A cysteine, flanked by a tyrosine and a proline, sat where a loop ran into a helix on the target, a GST N-terminal domain-containing protein from a Gammaproteobacteria bacterium. Against this protein, a 78-residue minibinder was varied by a script, with each trial made on the best design so far, called the baseline. Nothing here was measured: all structures and outcomes were computed predictions.

Target sequence: MIGTLFRRSKITSTMTIQATQLSLYYSPYCPYCQRVLNALVEMGLNVDIKAGNASGMTLENTFFNRAAKKALKTGGGRTTVPCLRIERDGKTEWMYESLDIIAFLKQQLKRQ

Starting binder sequence: GLNRREKIIIAIVLLFIIRDNPNLSRSEVIKAAAEVLEENFGFSEEDVEEARESDEYRDLYRRYGRNLTNRDVDEILQ

Backbone model:
Amino acid sequence: MIGTLFRRSKITSTMTIQATQLSLYYSPYCPYCQRVLNALVEMGLNVDIKAGNASGMTLENTFFNRAAKKALKTGGGRTTVPCLRIERDGKTEWMYESLDIIAFLKQQLKRQ
Amino acid sequence: GLNRREKIIIAIVLLFIIRDNPNLSRSEVIKAAAEVLEENFGFSEEDVEEARESDEYRDLYRRYGRNLTNRDVDEILQ
Repeated sequence: MIGTLFRRSKITSTMTIQATQLSLYYSPYCPYCQRVLNALVEMGLNVDIKAGNASGMTLENTFFNRAAKKALKTGGGRTTVPCLRIERDGKTEWMYESLDIIAFLKQQLKRQ
Repeated sequence: GLNRREKIIIAIVLLFIIRDNPNLSRSEVIKAAAEVLEENFGFSEEDVEEARESDEYRDLYRRYGRNLTNRDVDEILQ
């Protein structure tokens, strides 16, 4: 589920992904969401919950923001959190599972 | 019933709600926790009640109380 295959109709992206291409859907009370948020801090991102931003990454609070919850359901197919929306190569991907999200972020952002 | 990890997950949610909502009654806290937990984990209000009365909840409350932080969650769940 991580990444998208496009060469011969699968493409493994080799471009650096920017935080502005990412949106984290979360609930402030979900322990696994807290693990993702902690990982963002550990990677050196400036996590600003009040602004809904982590160094360019959008943070969408699905517990208090019904529009964010609806977008998560419509786009990703489930309202469970955490979920990372990834915009790359003209496509939108939805990654569930906190450990997958953390691994993806460490791989993509750490090299920057 | 619930296993130890499930009790700990529910206990963390309970402590965060209590921290952020000091005026809620016990039953209101339980209902709020169930709303958070049902969607992600399938835990019922009865499951939250069970966890609320567990040794795991009591130990976490004694250690952290209303001071539980996001970083503490990583330590608890490792």

The starting design could not be placed on the target with any certainty.

## Trial 1: D20L, N21D and R71M

The D20L, N21D and R71M variant, set against the baseline, was predicted to be a weaker binder. The replacements fell in the binder's helix 1, a loop and helix 5, respectively. Neither design had a reliable placement, so contacts could not explain the result, and the baseline stayed.

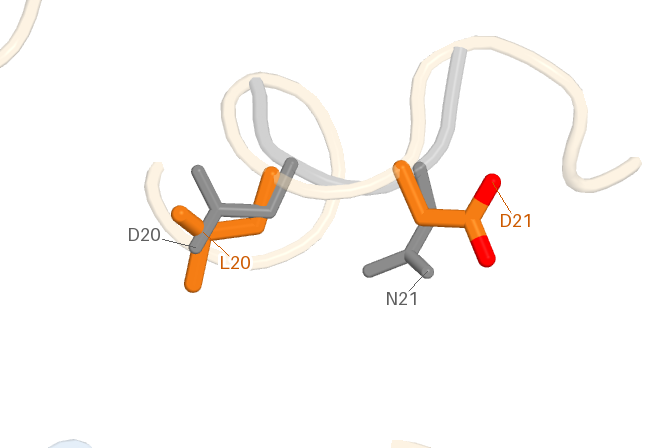
D20L and N21D are shown with the old binder laid onto the new pose, old side chains gray and new ones orange; target residues, blue in close-ups, are too distant to appear here. Each close-up shows one of several predicted models, with close polar atoms joined by dashes; the text goes by what most predictions agree on, which may be fewer bonds.

## Trial 2: R5W

Versus the baseline, the R5W variant was predicted to bind about equally well. Exchanging a positive charge in binder helix 1 for a large aromatic ring left the docking just as uncertain, and the replacement was not kept.

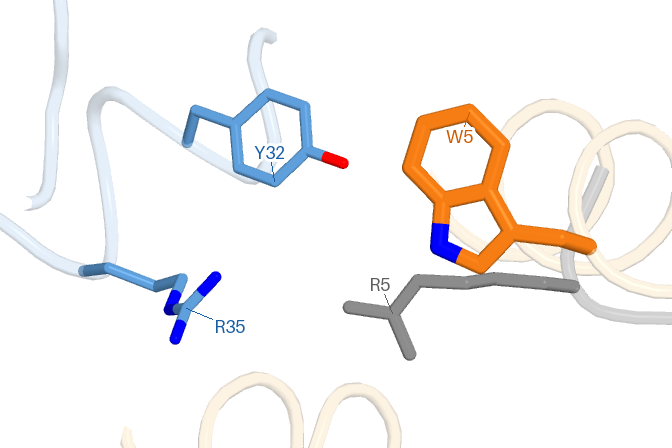
R5W is shown with target Y32 and R35.

## Trial 3: I9A and D74M

On this prediction, I9A with D74M would make binding weaker. One trimmed a hydrophobic side chain in binder helix 1, and the other removed a negative charge from helix 5. With no dependable interface to inspect, the cause remained unclear. Both were dropped.

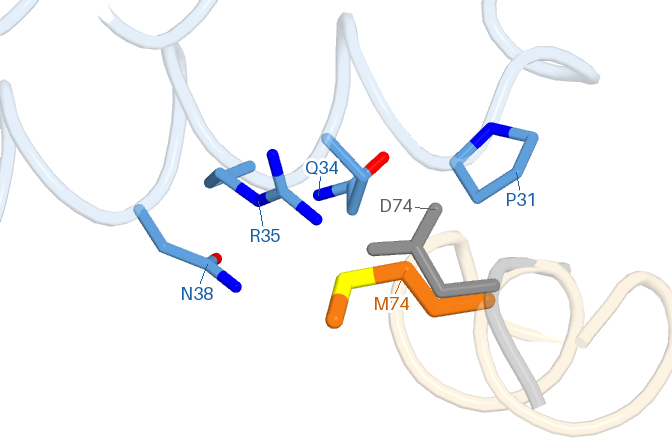
D74M is shown with target P31, Q34, R35 and N38, the old binder laid onto the new pose.

## Trial 4: V36D

V36D was computed to be affinity-reducing. It put a carboxylate in place of a small hydrophobic group in binder helix 2. Burying a charge is generally costly, but the complex was too uncertain to show whether that happened here. Valine stayed.

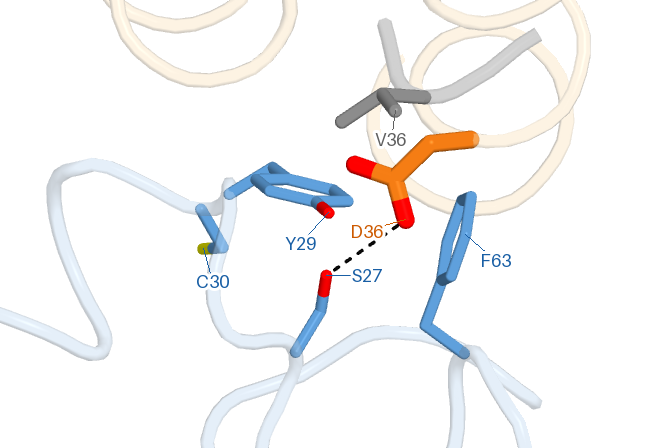
V36D is shown with target S27, Y29, C30 and F63.

## Trial 5: V73A and L77V

For V73A with L77V, the predicted call was reduced binding. Both replacements shortened hydrophobic side chains in binder helix 5, perhaps leaving less surface for packing, though no trustworthy placement supported that reading. The starting design remained the baseline.

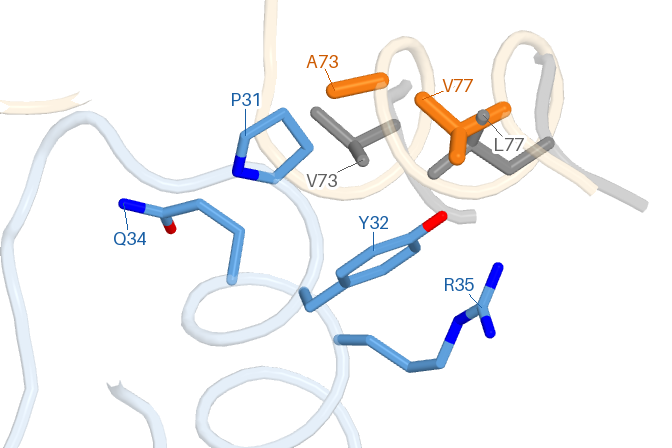
L77V and V73A are shown with target P31, Y32, Q34 and R35.

## Trial 6: I9L and V13T

The I9L and V13T variant, set against the baseline, was predicted to be a far stronger binder. A well-defined complex now emerged. In binder helix 1, L9 rested against target P31 and Y32, while T13 lay against target Y29 and hydrogen-bonded to its backbone.

Leucine branches farther from the backbone than isoleucine, which may have suited the proline and tyrosine rings. Threonine keeps valine's shape but adds a hydroxyl. Either could have driven the gain, and both were carried forward.

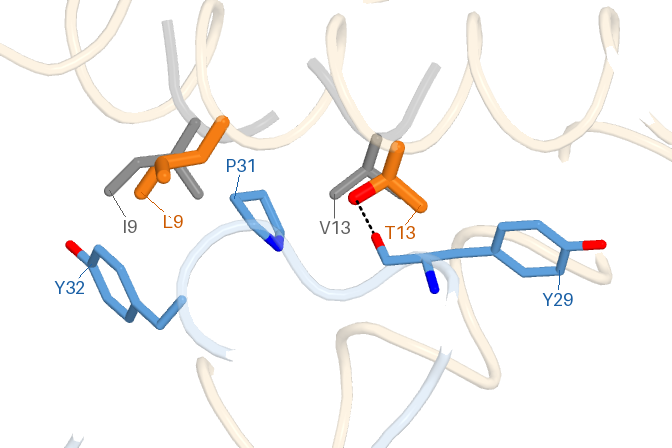
V13T and I9L are shown with target Y29, P31 and Y32.

## Trial 7: A32S, E35M and F41L

Versus the new baseline, the A32S, E35M and F41L variant was expected to be the weaker binder. In binder helix 2, A32 had grazed target F63 and E35 had leaned on it, but neither successor held a consistent contact. Binder L41 only brushed target Y32, where phenylalanine had packed, and binder L77 lost that tyrosine too. Poorer coverage of these aromatic rings was a plausible cause, and the set was discarded.

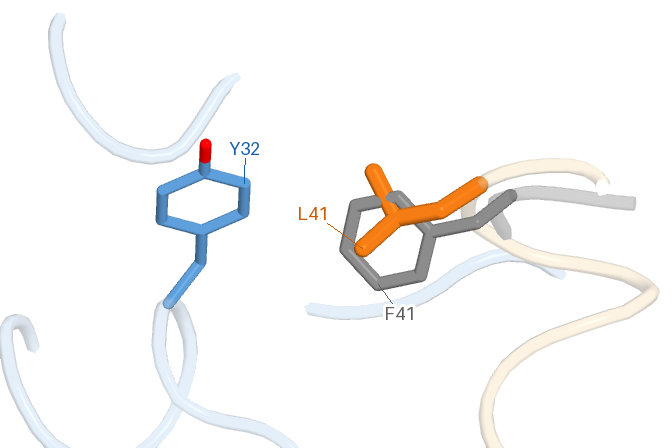
F41L is shown with target Y32.

## Trial 8: N40L and D74Y

As modelled, N40L with D74Y would weaken binding. Binder N40 had nestled against target T80 and V81 and hydrogen-bonded to the V81 backbone. Leucine, whose side chain cannot form that bond, met target C30 instead. Binder Y74 still touched target N38 but lacked the aspartate's hydrogen bond to it.

Elsewhere, binder N70 gained packing with target N38, but hydrogen bonds to target Y29 and Q34 disappeared, as did binder E35's contact with target F63. The lost polar pairings may have mattered. Neither replacement was kept.

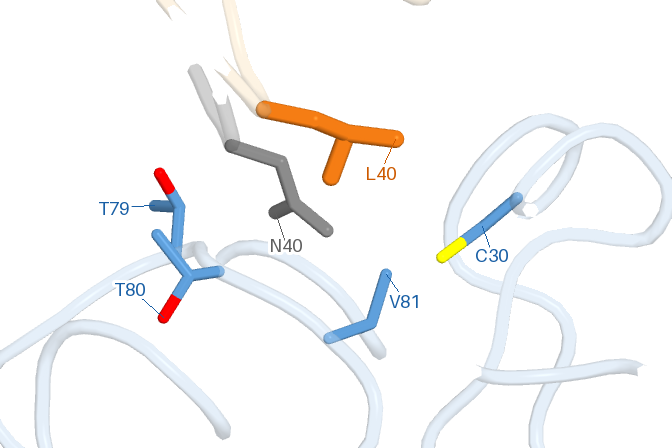
N40L is shown with target C30, T79, T80 and V81.

## Trial 9: F16L

F16L was computed to be strongly affinity-enhancing. In binder helix 1, leucine lay against target Y29 and Q34 just as phenylalanine had, and the differences appeared elsewhere. Binder D74 gained a salt bridge with target R35, and binder R5 a hydrogen bond to target Y32. Binder N70 traded hydrogen bonds to target Q34 and N38 for packing against N38, while binder D20 lost its bond to target Y29.

A smaller but still hydrophobic side chain may have let the binder settle more favorably. F16L joined the baseline.

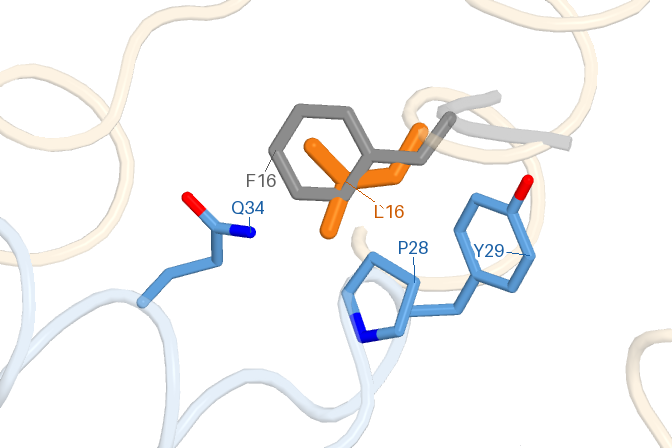
F16L is shown with target P28, Y29 and Q34.

## Trial 10: F41R

For F41R, the prediction was reduced binding. Both side chains reached from binder helix 2 to target Y32, so the contacts alone did not explain it. A neutral aromatic ring probably suited that tyrosine better than a flexible, charged chain, in keeping with leucine's faint contact in trial 7. Phenylalanine stayed.

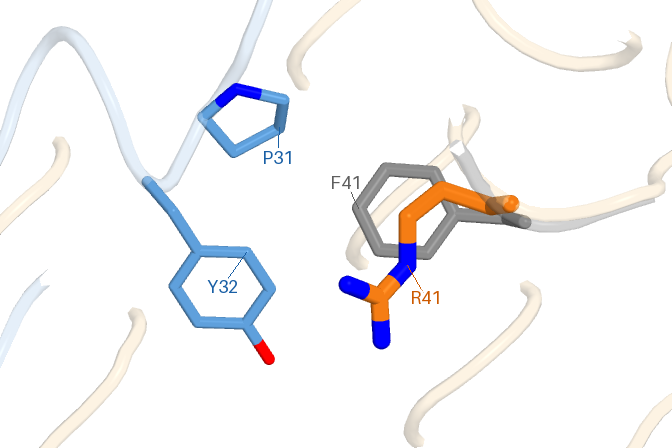
F41R is shown with target P31 and Y32.

## Trial 11: L9M and D74Y

The L9M and D74Y variant, set against the baseline, was predicted to be a far weaker binder. Methionine preserved leucine's contacts with target P31 and Y32. Tyrosine stayed against target N38 and removed a like-charge encounter with target E42, but gave up the salt bridge to R35 and the hydrogen bond to N38. Binder R5 also lost its bond to target Y32. The missing charge pair was a likely contributor, although L9M could not be cleared. Both were dropped.

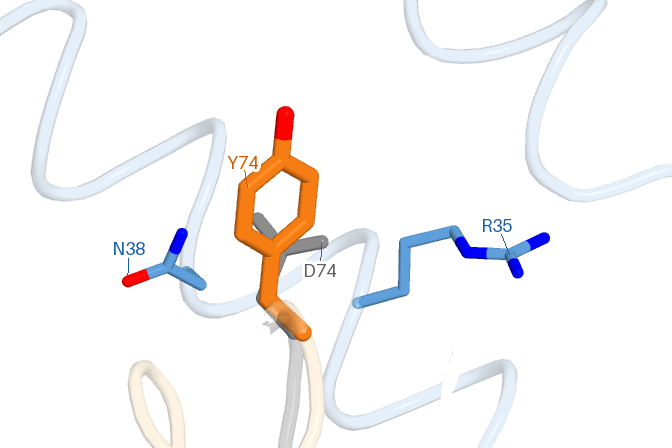
D74Y is shown with target R35 and N38.

## Trial 12: N70S

Versus the baseline, the N70S variant was modelled as the stronger binder. Serine in binder helix 5 touched target Q34 and N38, as asparagine had. The unchanged contacts offered no explanation, though a smaller polar group may have fitted more easily beside those amides. N70S was carried forward.

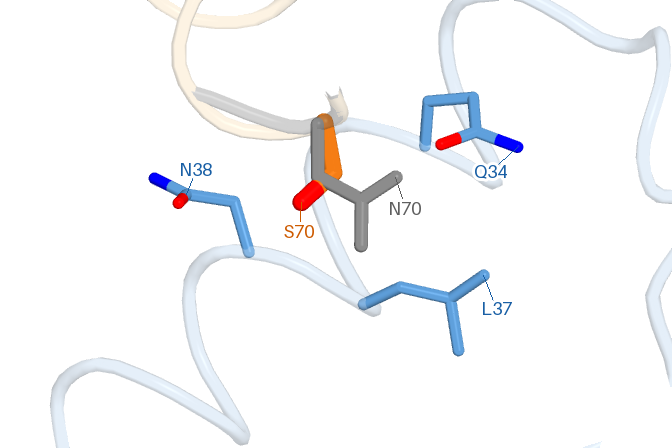
N70S is shown with target Q34, L37 and N38.

## Trial 13: I12L, L37A and D74E

On this prediction, I12L, L37A and D74E together would make binding stronger. Binder L12 kept isoleucine's contact with target P31, and binder position 37 had no lasting target contact before or after. Binder E74 retained the salt bridge to target R35 and now also packed against it, while leaving target N38 and the like charge of target E42.

Binder L16 gained contact with target P31, and binder V36 and F41 with target C30. In exchange, binder T13 let go of target Y29, and binder R5 lost its bond to target Y32. Glutamate's longer reach may have helped, but its share could not be separated. All three entered the baseline.

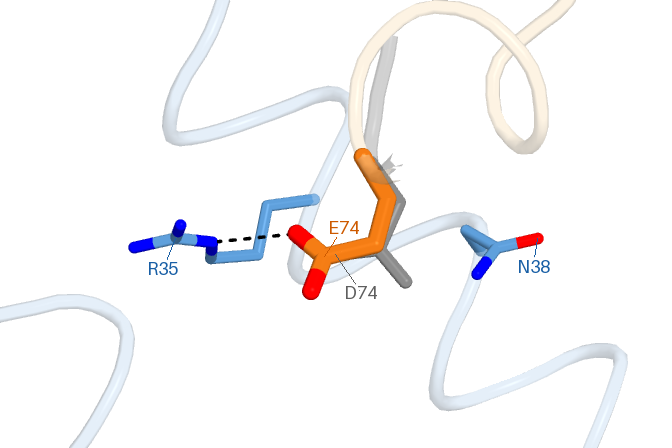
D74E is shown with target R35 and N38.

## Trial 14: E39N

E39N was computed to be roughly affinity-neutral. In binder helix 2, glutamate had formed a salt bridge with target K69 while touching and hydrogen-bonding to target T79. Asparagine lost the bridge, kept the T79 contacts and added a bond to that residue's backbone. The exchange apparently balanced out, and E39 stayed.

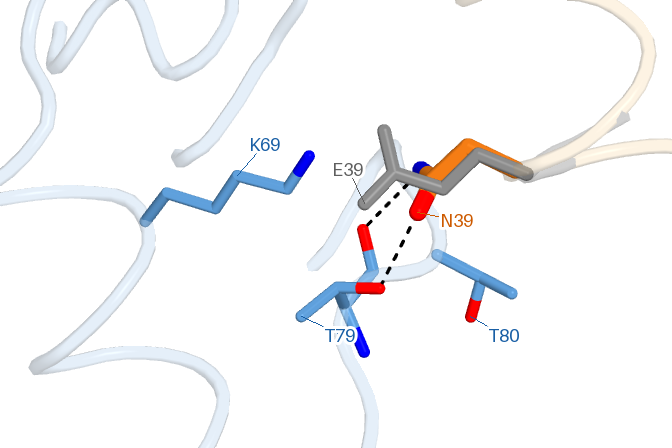
E39N is shown with target K69, T79 and T80.

## Trial 15: L9H, L12W and D20S

For L9H, L12W and D20S, the predicted call was greatly reduced binding. In binder helix 1, L9 had covered target P31 and Y32, L12 had met P31, and D20 had rested on target Y29. The variant no longer docked reliably. A polar histidine and a bulky tryptophan may have spoiled the fit around the proline, though D20S could also have contributed. None was kept.

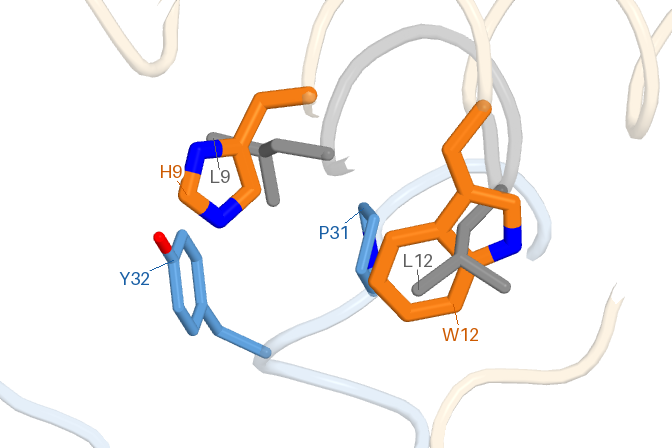
L9H and L12W are shown with target P31 and Y32.

## Trial 16: L9E, L16N and L77Y

The L9E, L16N and L77Y variant, set against the baseline, was predicted to bind far more weakly. Binder E9 hydrogen-bonded to target Y32, and binder N16 to target Q34 and the Y29 backbone, yet both lost the leucines' contact with target P31. Binder Y77 still reached target P31, Y32 and R35. Binder F41 withdrew from target C30 and P31, and binder S70 from target N38.

Polar groups must shed water to enter an interface, and the new bonds probably could not repay both that cost and the lost packing. The leucines stayed.

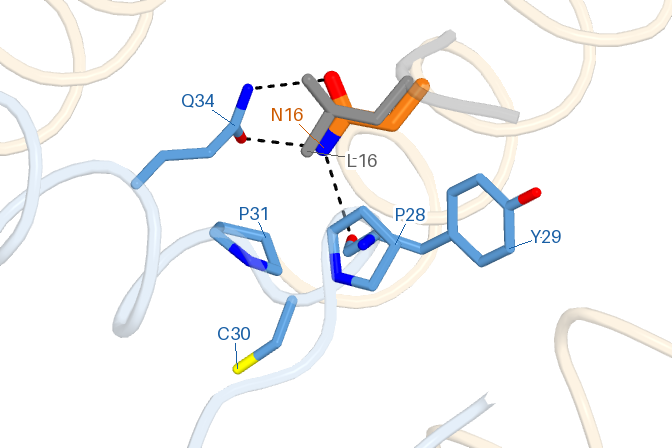
L16N is shown with target P28, Y29, C30, P31 and Q34.

## Trial 17: R19Y

Versus the baseline, the R19Y variant was expected to be about as good a binder. Arginine in binder helix 1 had only skimmed target P28 and Q34, and tyrosine found no regular partner, suggesting a peripheral position. Binder D20 gained a hydrogen bond to target Y29 without evident benefit. The baseline was unchanged.

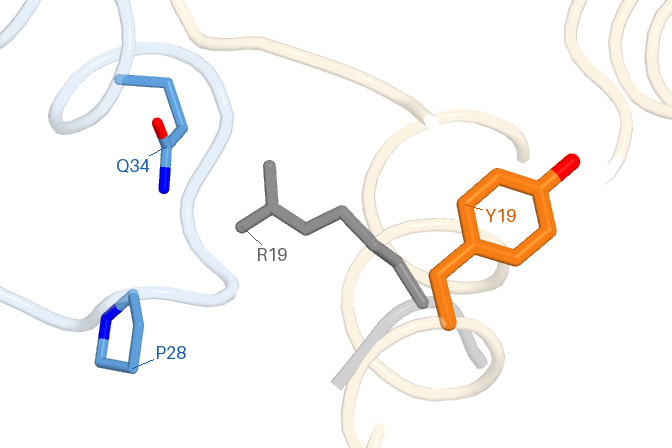
R19Y is shown with target P28 and Q34.

## Trial 18: N40A

As modelled, N40A would make binding far weaker. Alanine lost asparagine's hydrogen bond to the target V81 backbone and held no contact of its own. Neighboring binder E39 released target T79, and binder L16 left target P31, although binder T13 regained target Y29. This single replacement suggested that the amide anchored binder helix 2 to the target loop, consistent with N40L in trial 8. Asparagine stayed.

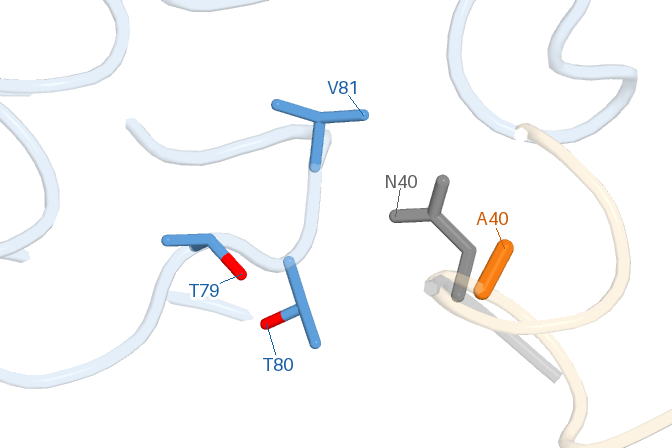
N40A is shown with target T79, T80 and V81.

## What the predictions favored

The best design came from trial 13 and carried I9L, I12L, V13T, F16L, L37A, N70S and D74E. It had a confidently modelled interface and was predicted to bind far better than the start.

Final binder sequence: GLNRREKILIALTLLLIIRDNPNLSRSEVIKAAAEVAEENFGFSEEDVEEARESDEYRDLYRRYGRNLTSRDVEEILQ

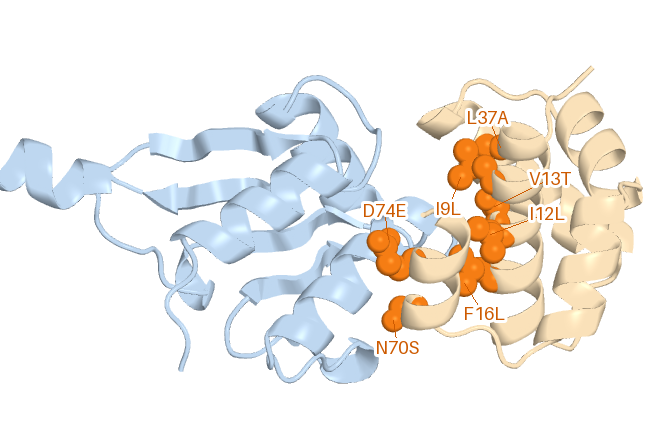
The whole final complex is shown with the target pale blue, the binder pale orange and side chains that differ from the start as orange spheres.

The predictions favored a hydrophobic cover over target Y29, C30, P31 and Y32. The binder supplied it with leucines at 9, 12, 16 and 77, isoleucine at 17, valines at 36 and 73, and phenylalanine at 41. Size appeared to matter, since leucine clearly outdid phenylalanine at 16.

Around that core, they favored asparagine at binder position 40 for the target V81 backbone, an acidic side chain at 74 for target R35, and a small serine at 70 beside target Q34 and N38. Binder position 39 accepted glutamate or asparagine against target T79, and position 19 tolerated tyrosine.

The clearest things to avoid were removing the binder's amide at 40 and placing arginine at 41. Combined replacements also argued, less directly, against tyrosine at 74 and against polar or oversized side chains around target P31, even when they brought new hydrogen bonds.